A binder for this site has to satisfy two kinds of surface at once: a nonpolar, partly aromatic patch that wants to be buried, and a serine-rich loop whose polar side chains and backbone want hydrogen-bonding partners. The target is a DUF4468 domain-containing protein from Aeromonas, and the binder is a 63-residue helical minibinder. Structures and outcomes alike are computed, read from predicted complexes and how well their interfaces score; none is measured.

Target sequence: MNIKYLMTQTMLVSAVSLFISGCAVGPDLTTISSSDIKPVTYDYSIPGASKEQLFKRARDHFATVYGDSRSVIRVEDEKEGLILGKGAVDWNLATGSPVIPYMSCVASYNIRFLAKDAKARLQIELIEGAPAFSQCSGWPLPTITAYKEILASFDGTSEGVKTALNGLGEESTFKDF

Starting binder sequence: NHLTEEEKEEIYKTIKRNTKMLKKALEAYDEADEEEKEHIGNLIDIISVAILTKIEALEADEQ

Modelled complex:
């Protein structure tokens, strides 16, 4: 390969990289697709706890965490150990404007919780479409960056449930007098 | 499914917030240079769609 041609190729690649970097400095508004939405599953092992104990610990925890107007617990089936509900999580849409640099968006998600003797499962899945009370209700899907942060928030939700299932949640402190 | 009264109240609060943001963006648009007008124009479009979707949700609940 000619050194002049190789040097020209290198300069072209470097120049294109510089132009792309300069032109692409704005916020990355690339959204996830609908097919990127997958349920996230968390499994818990709590030896020595009955289904009924785990259900009550989870129910009390969810009543504490999902007590606001943006959330709802739809089903509490003690016989089956099943809880179904809907939560909300905030994310920011970068606008690229110094006047209003961010809009506070909301995404809704489904929760499904099932207790069995000595074990439980929590499943969380984003609901496509911004709820109408989101500042970004015409923006149906989060950005790729925001979705990663939402998934990290689900991990935090799971840790709160784990603590509650082990009898160490905020609700247990209330009852311990 | 129908909107609860709490959901309607949150939607009305957010319409008010979006309307204030729209007013700010419109005022900034008038004073912006050509490049900034493009960015603020996109922001105006986003806010306008957000308001419209909320009005449509409230109207659909009344049907």
């Amino acid at each position: 390969m000619n050194i002049k041609y190789l040097m020209t190729q290198t300069m072209l690649v470097s120049a294109v990289s510089l132009f792309i970097s300069g032109c692409a400095v704005g916020p990355d508004l690339t959204t996830i697709s609908s097919s990127d939405i997958k349920p996230v599953t968390y499994d818990y092992s709590i030896p020595g706890a009955s289904k009924e104990q785990l259900f009550k610990r989870a129910r009390d925890h969810f009543a504490t965490v999902y007590g606001d107007s943006r959330s709802v617990i739809r089903v509490e089936d003690e016989k089956e150990g099943l809880i179904l509900g809907k939560g909300a999580v905030d994310w920011n849409l970068a606008t690229g404007s110094p006047v209003i640099p961010y809009m506070s968006c909301v995404a809704s998600y489904n929760i499904r919780f099932l207790a069995k003797d000595a074990k439980a499962r929590l499943q969380i899945e984003l609901i496509e479409g911004a709820p109408a009370f989101s500042q970004c209700s015409g923006w149906p899907l989060p950005t790729i960056t925001a979705y990663k942060e939402i998934l990290a928030s689900f991990d935090g939700t799971s840790e709160g449930v784990k603590t509650a299932l082990n009898g160490l949640g905020e609700e247990s402190t209330f009852k311990d007098f | 499914n129908h909107l609860t009264e709490e959901e309607k109240e949150e939607i009305y609060k957010t319409i008010k917030r979006n309307t204030k943001m729209l007013k700010k963006a419109l005022e900034a648009y008038d004073e912006a240079d050509e490049e900034e007008k493009e960015h603020i124009g996109n922001l105006i479009d986003i806010i306008s769609v957000a308001i419209l979707t909320k009005i449509e949700a409230l109207e659909a609940d009344e049907q």

On the target, Val99, Ile100, Met103, Phe133 and Trp139 supply most of the nonpolar surface, while Ser69 and the stretch from Ser134 to Gly138 supply most of the polar surface. Two binder helices cover them. In helix 1, Glu10 and Ile11 lie against target Phe133, Asn18 hydrogen-bonds through its side chain to the backbone of target Gln135, and Met21 contacts target Ile100 and Met103. In helix 2, Leu43, Ile46 and Ile47 cover the nonpolar patch, while Ala50, Thr53 and Lys54 hydrogen-bond with the serine loop.

### Mutant 1: E36L + A50R

What the E36L + A50R variant does to binding, relative to the running best, here the starting design, is predicted to be to reduce it. Neither substitution is carried forward. Both positions are in helix 2. Glu36 has no steady target contact, whereas the backbone of Ala50 hydrogen-bonds to target Ser137. In the mutant, neither Leu36 nor Arg50 is placed reliably. A long, charged arginine may be hard to fit where a small alanine sits close to the target, but the pair does not separate the two effects.

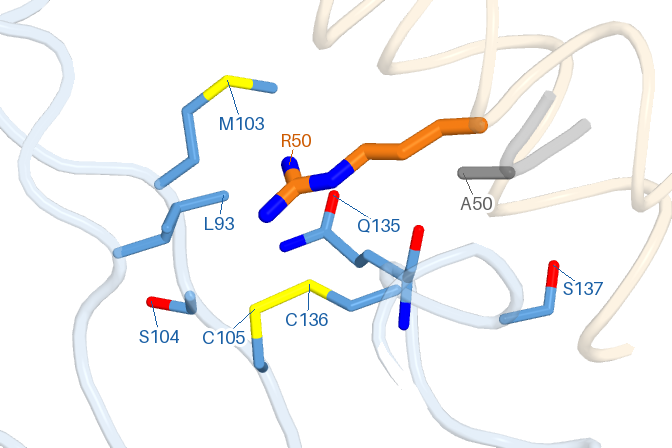
Close-up of A50R, with the old side chain in gray, the new one in orange and target residues including Met103, Gln135 and Ser137 in blue. These views use one predicted model apiece and draw its polar contacts as dashes; the discussion ignores those that don't recur across predictions.

### Mutant 2: E10L + H39G

Against the running best, E10L + H39G likely wins on binding, and by a large predicted margin. Both substitutions are carried forward. In helix 1, residue 10 lies against target Phe133 before and after, but an acidic side chain gives way to a nonpolar one, probably a better match for an aromatic ring. In helix 2, His39 only grazes target Gly96, and Gly39 has no steady contact. Elsewhere, Lys24 gains a side-chain hydrogen bond to the backbone of target Val99 and Ile40 gains contact with Val99, while Thr14 loses Gln135. The gain belongs to the pair; neither substitution is tested alone.

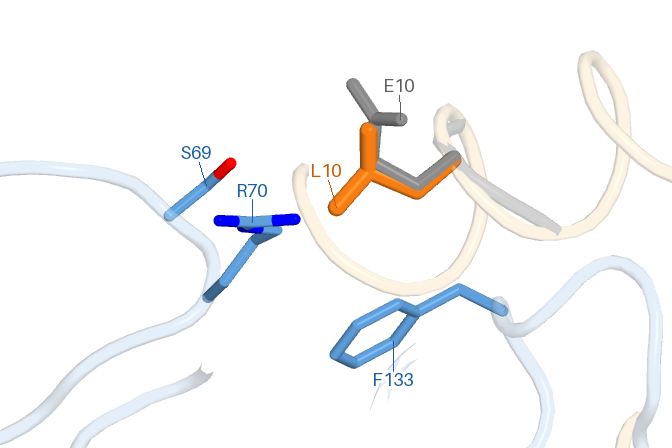
Close-up of E10L, with the old binder laid onto the new pose, near target Ser69, Arg70 and Phe133.

### Mutant 3: R17E

Flagging R17E: it is predicted to be tighter than the running best, by a plain margin. The substitution is carried forward. Residue 17 is in helix 1, facing target Gln135. Arg17 rests against that glutamine without a hydrogen bond, and Glu17 forms one. Since this is a single substitution, the predicted gain is its own, and the new polar interaction is the likeliest reason.

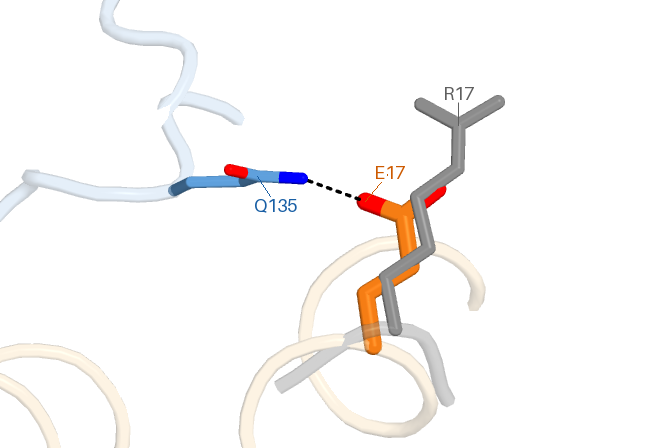
Close-up of R17E beside target Gln135.

### Mutant 4: T14V + I47L

What the T14V + I47L variant does to binding, relative to the running best, is predicted to be to reduce it. The running best stands. In helix 1, Val14 keeps Thr14's contact with target Phe133 and adds Gln135. In helix 2, Leu47 keeps Ile47's contact with target Met103. The losses are at neighbors: Met21 no longer reaches Met103, and Thr53 no longer lies against Ser137. These may account for the decline, though the contacts do not show which substitution causes them.

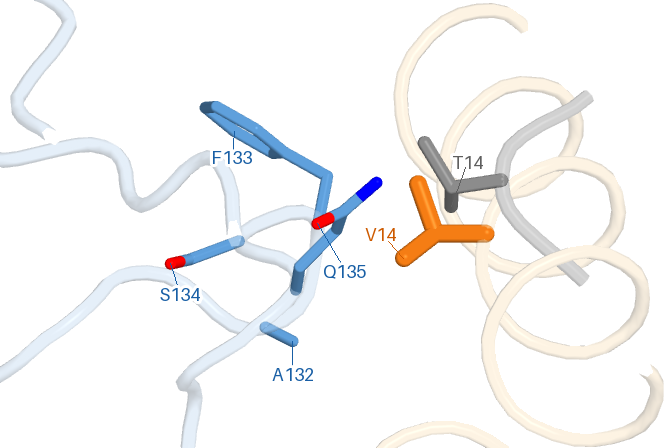
Close-up of T14V near target Ala132, Phe133, Ser134 and Gln135.

### Mutant 5: V49D

Against the running best, V49D likely ties on binding, as modelled. It is not carried forward. Val49, in helix 2, only brushes target Gly138, and Asp49 does the same. Nearby, Ala50 gains contact with target Cys136. The change from nonpolar to acidic is large, but with so little contact at stake, a small effect is plausible.

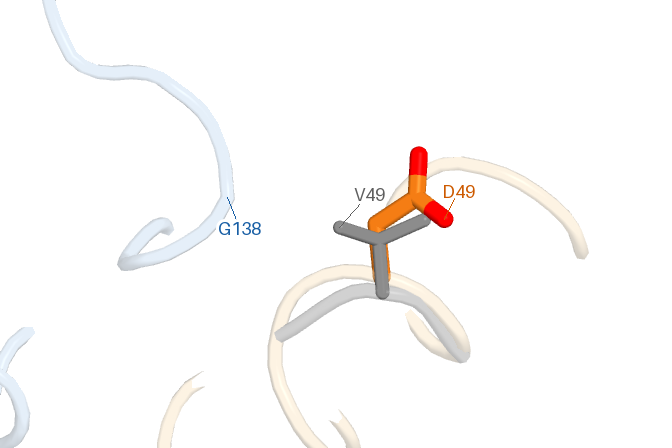
Close-up of V49D near target Gly138.

### Mutant 6: E31D + E36D

Flagging E31D + E36D: it is predicted to be indistinguishable from the running best, which stays unchanged. Glu31, in helix 1, and Glu36, in helix 2, have no steady contact with the target, and neither do the aspartates. Both substitutions keep the negative charge and shorten the side chain slightly, away from the interface, so a neutral result is unsurprising.

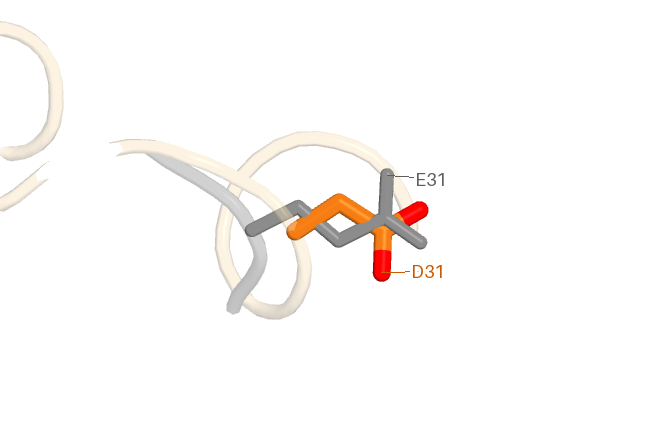
Close-up of E31D, where no target residue is close enough to be drawn.

### Mutant 7: L43F

What the L43F variant does to binding, relative to the running best, is predicted to be to reduce it, and by a large margin. It is not carried forward. In helix 2, Leu43 contacts target Thr95, Val99 and Ile100. Phe43 keeps Thr95 and Ile100 and reaches Met103, but loses Val99. Lys24's hydrogen bond to the Val99 backbone and Ile40's contact with Val99 also disappear. The larger aromatic ring is probably too bulky for this spot, so the added contact with Met103 comes at the expense of the surroundings.

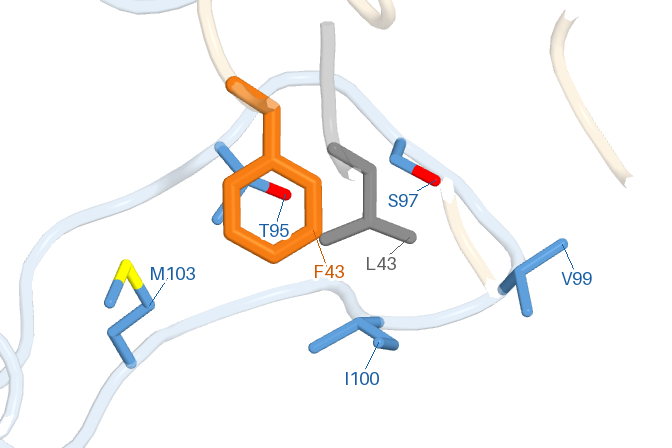
Close-up of L43F near target Thr95, Ser97, Val99, Ile100 and Met103.

### Mutant 8: E36D

Against the running best, E36D likely ties on binding, as modelled. The running best is kept. This substitution, seen earlier alongside E31D, now stands alone. Residue 36, in helix 2, has no steady target contact as glutamate or as aspartate. Like charge and a small change in length, away from the target, fit the neutral prediction.

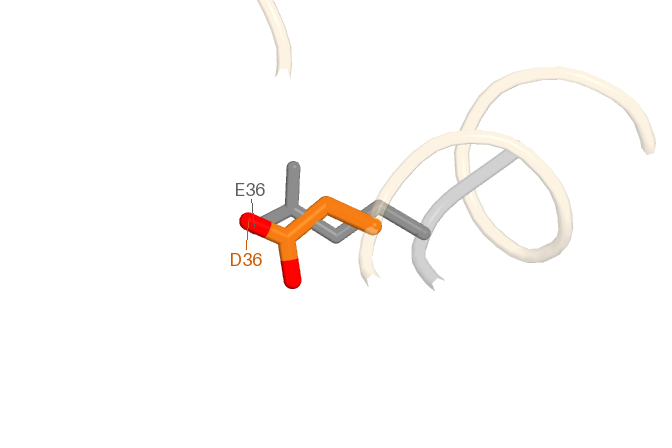
Close-up of E36D, where no target residue is close enough to be drawn.

### Mutant 9: I40Y

Flagging I40Y: it is predicted to be indistinguishable from the running best, and it is not carried forward. Residue 40, in helix 2, contacts target Val99 both as isoleucine and as tyrosine, so the larger aromatic side chain seems to be accommodated. Lys24 nevertheless loses its hydrogen bond to the Val99 backbone, and Leu43 loses contact with Val99. The contacts do not explain why these losses carry no predicted cost.

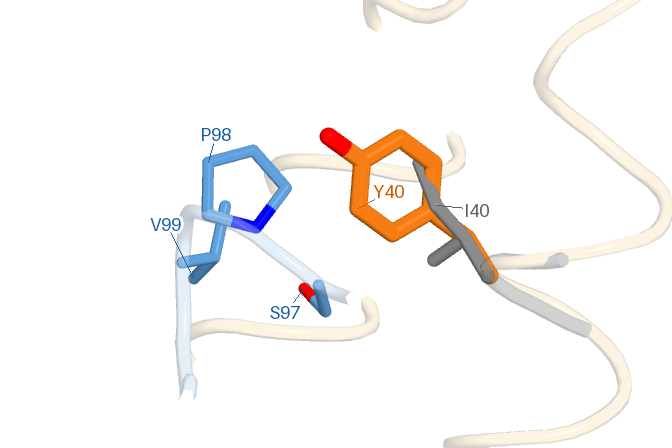
Close-up of I40Y, with the old binder laid onto the new pose, near target Ser97, Pro98 and Val99.

### Mutant 10: T14V + L43A

What the T14V + L43A variant does to binding, relative to the running best, is predicted to be to reduce it strongly. Neither substitution is carried forward. Val14, in helix 1, keeps target Phe133 and adds Gln135. Ala43, in helix 2, keeps only Thr95 of the three residues Leu43 contacts, giving up Val99 and Ile100. Lys24 loses its hydrogen bond to the Val99 backbone, while Thr53 gains contact with Gly138. Alanine is probably too small to cover the nonpolar patch, though the shared result cannot be assigned to it alone.

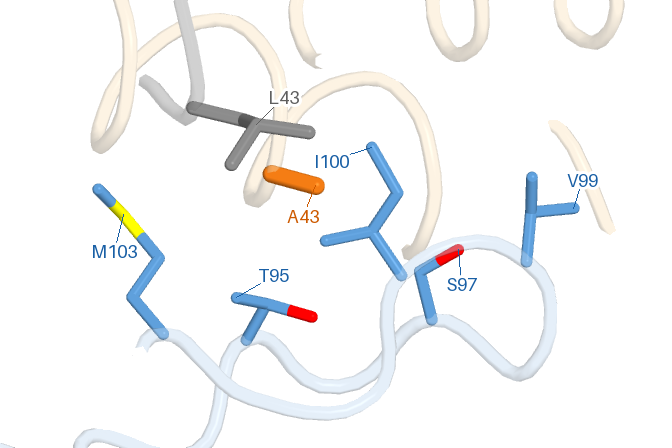
Close-up of L43A, from the T14V + L43A mutant, near target Thr95, Val99, Ile100 and Met103.

### Mutant 11: N18M

Against the running best, N18M likely loses on binding, by the model's estimate. The running best stands. Asn18, in helix 1, hydrogen-bonds through its side chain to the backbone of target Gln135. Met18 still touches Gln135 but cannot replace that bond with its nonpolar side chain, which is the likeliest reason for the decline. Thr14 gains a hydrogen bond to the Phe133 backbone and contact with Gln135. In exchange, Met21 moves from Met103 to Gln135, Ile47 loses Met103, and Leu43 loses Val99.

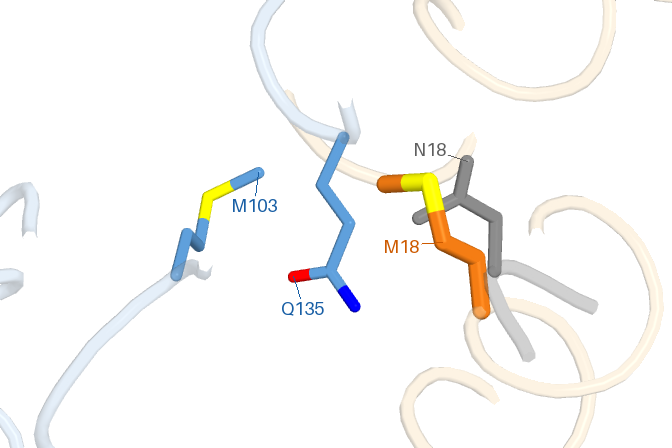
Close-up of N18M near target Met103 and Gln135.

### Mutant 12: E6D

Flagging E6D: it is predicted to be indistinguishable from the running best, which is retained. Residue 6, in helix 1, lies against target Ser69 as glutamate and still does as aspartate. The charge is the same and the side chain only slightly shorter, which plausibly leaves this contact, and the prediction, unchanged.

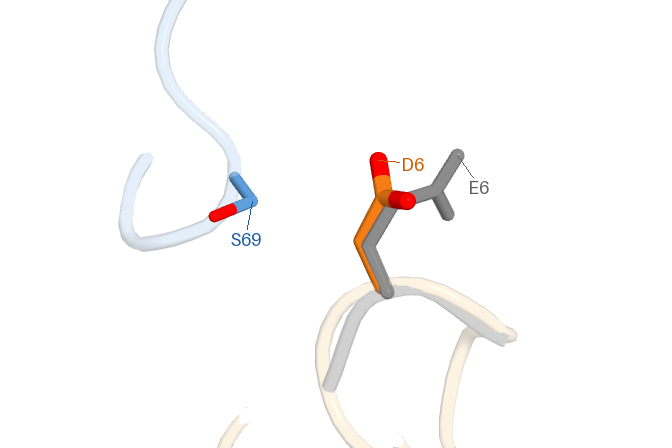
Close-up of E6D near target Ser69.

### Mutant 13: L10A

What the L10A variant does to binding, relative to the running best, is predicted to be to reduce it. It is not carried forward. In helix 1, Leu10 covers target Phe133; Ala10 still touches Phe133 and also Ala132. Glu7, Lys24 and Lys54 gain contacts with Ala132, Ile100 and Gln135, respectively. Against that, Glu6 loses Ser69, Ile11 loses Phe133, and Ile46 loses Met103. Alanine is nonpolar too, so its smaller size, which probably covers the ring less fully, is the likelier problem.

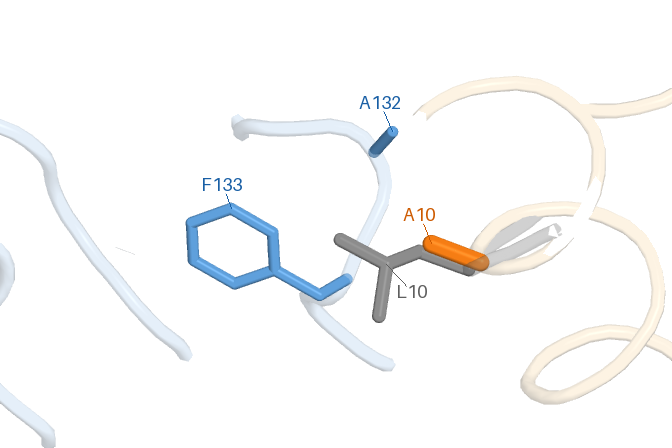
Close-up of L10A, with the old binder laid onto the new pose, near target Ala132 and Phe133.

### Mutant 14: E6V + I47Y

Against the running best, E6V + I47Y likely loses on binding, by a large predicted margin. Neither substitution is carried forward. Glu6, in helix 1, lies against target Ser69, and Ile47, in helix 2, against target Met103. In the mutant, the positions of Val6 and Tyr47 are both too uncertain to read contacts from. Tyrosine's bulk may be difficult to fit beside Met103, but the result does not show which substitution does the damage.

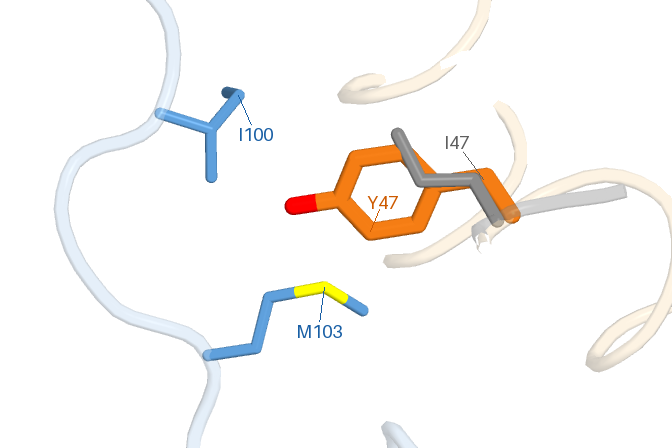
Close-up of I47Y, with the variant laid onto the earlier design's pose, near target Ile100 and Met103.

### Mutant 15: L10N

Flagging L10N: it is predicted to be looser than the running best, which stays in place. Asn10, in helix 1, keeps Leu10's contact with target Phe133 and adds a hydrogen bond to Ser69. Thr53 also gains a side-chain hydrogen bond to the backbone of Ser137. The interface therefore gains polar interactions without a predicted benefit, probably because a polar amide suits the aromatic surface less well than leucine does.

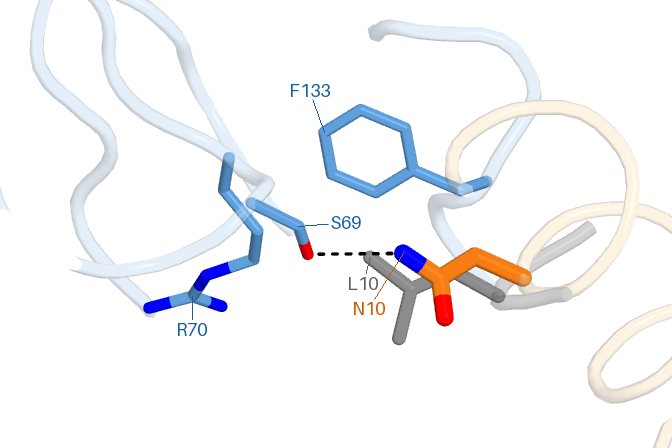
Close-up of L10N near target Ser69, Arg70 and Phe133.

### Mutant 16: Y12K + L43A

What the Y12K + L43A variant does to binding, relative to the running best, is predicted to be to reduce it. The running best is unchanged. Residue 12, in helix 1, has no steady target contact as tyrosine or lysine. In helix 2, Ala43 again keeps Thr95 and gives up Val99 and Ile100. Lys24 trades its hydrogen bond to the Val99 backbone for contact with Ile100, and Ala50 gains Cys136. The lost nonpolar coverage at position 43 is the more visible change, but a contribution from Y12K cannot be excluded.

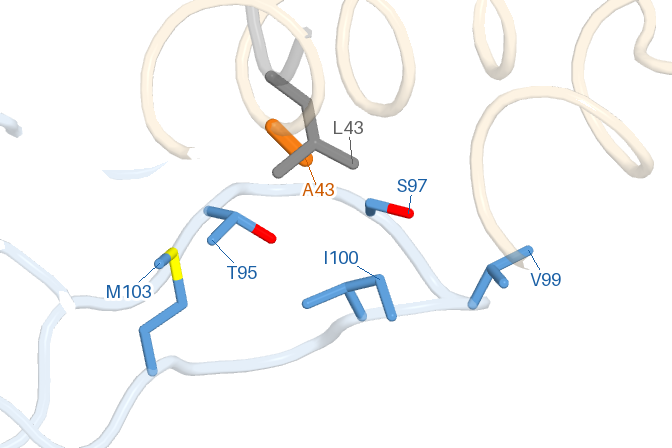
Close-up of L43A, from the Y12K + L43A mutant, near target Thr95, Val99, Ile100 and Met103.

### Mutant 17: T14V + A57V

Against the running best, T14V + A57V likely loses on binding, as modelled. Neither substitution is carried forward. Val14, in helix 1, again keeps target Phe133 and adds Gln135. In helix 2, Ala57 only grazes target Ala132, while Val57 makes firmer contact. Even so, the whole binder shifts on the target and Glu6 loses Ser69. The added nonpolar contacts do not explain the decline; the shift may, but its source is not isolated.

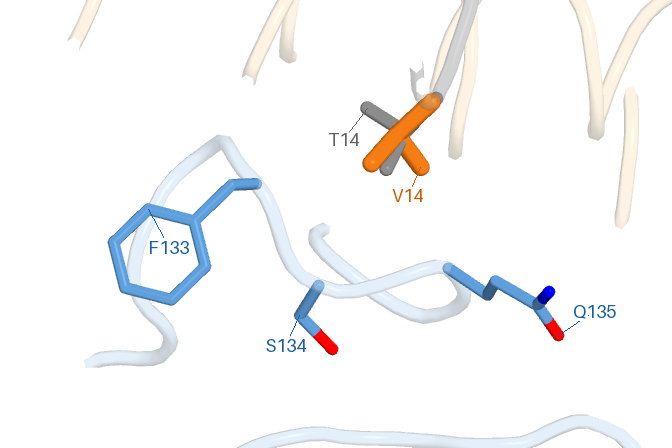
Close-up of T14V, with the old binder laid onto the new pose, near target Phe133, Ser134 and Gln135.

### Mutant 18: L10N + I46R

Flagging L10N + I46R: it is predicted to be looser than the running best, and it is not carried forward. Asn10, in helix 1, hydrogen-bonds to target Ser69 but no longer contacts Phe133. In helix 2, Ile46 touches target Met103 and Trp139, whereas Arg46 keeps only Trp139. Val49 and Thr53 gain Gly138, while Ile40 and Leu43 lose Val99. A charged side chain probably suits Met103 poorly, but L10N alone is already predicted to weaken binding, so the share due to I46R is unknown.

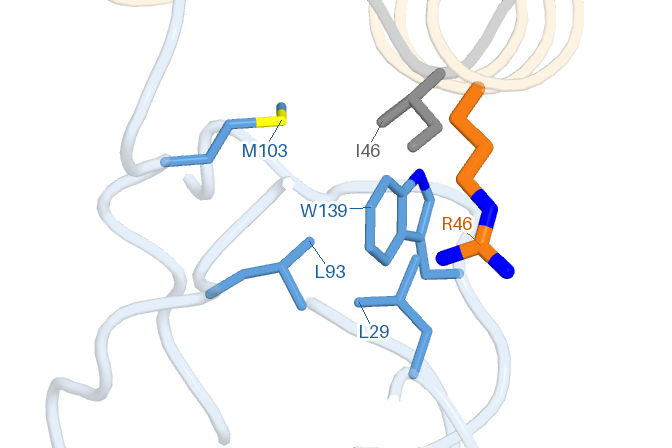
Close-up of I46R near target Leu29, Leu93, Met103 and Trp139.

### The best design

The overall best is the starting design with E10L, H39G and R17E. It is predicted to bind far better than the start, and its interface is modelled with confidence.

Final binder sequence: NHLTEEEKELIYKTIKENTKMLKKALEAYDEADEEEKEGIGNLIDIISVAILTKIEALEADEQ

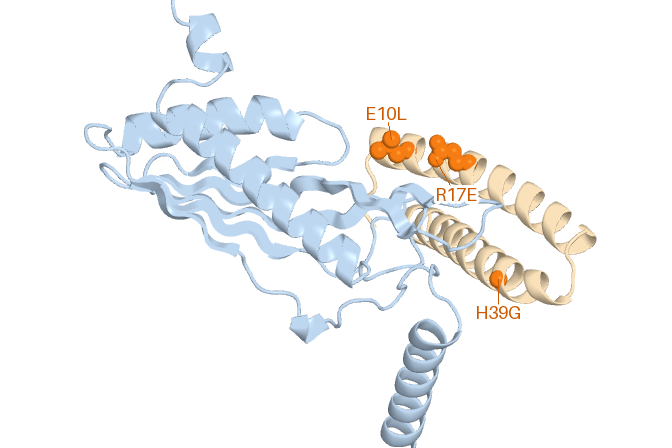
The whole final complex, with the target in pale blue, the binder in pale orange and the side chains that differ from the start as orange spheres.

### What this target wants from a binder

The predictions favor a nonpolar side chain of leucine's size at two positions. At binder position 10, against target Phe133, leucine is preferred to the smaller alanine and the polar asparagine; its advantage over glutamate is seen only together with H39G. At position 43, against Thr95, Val99 and Ile100, phenylalanine alone is predicted to be much worse, and alanine appears only in weaker pairs.

Around target Gln135, polar side chains are favored: glutamate over arginine at position 17, and asparagine over methionine at position 18. An acidic residue at position 6, beside Ser69, can be glutamate or aspartate. Position 40, beside Val99, accepts isoleucine or tyrosine.

Other lessons are less certain because the substitutions came in pairs. Keeping Thr14, Ile46, Ile47 and Ala50 is the cautious choice, since every mutant that changes one of them is predicted to be weaker, but none isolates the effect. Lys24, Thr53 and Lys54 hydrogen-bond with the target in the best design, yet are never substituted, so their importance is inferred from contacts alone. Positions 36 and 49 have little or no contact and tolerate the single changes tried there.

What to avoid is poorly matched size or polarity on the nonpolar patch, and the loss of a hydrogen bond to the loop in exchange for simple contact. Counting contacts is not enough: several mutants gain them and are still predicted to bind less well.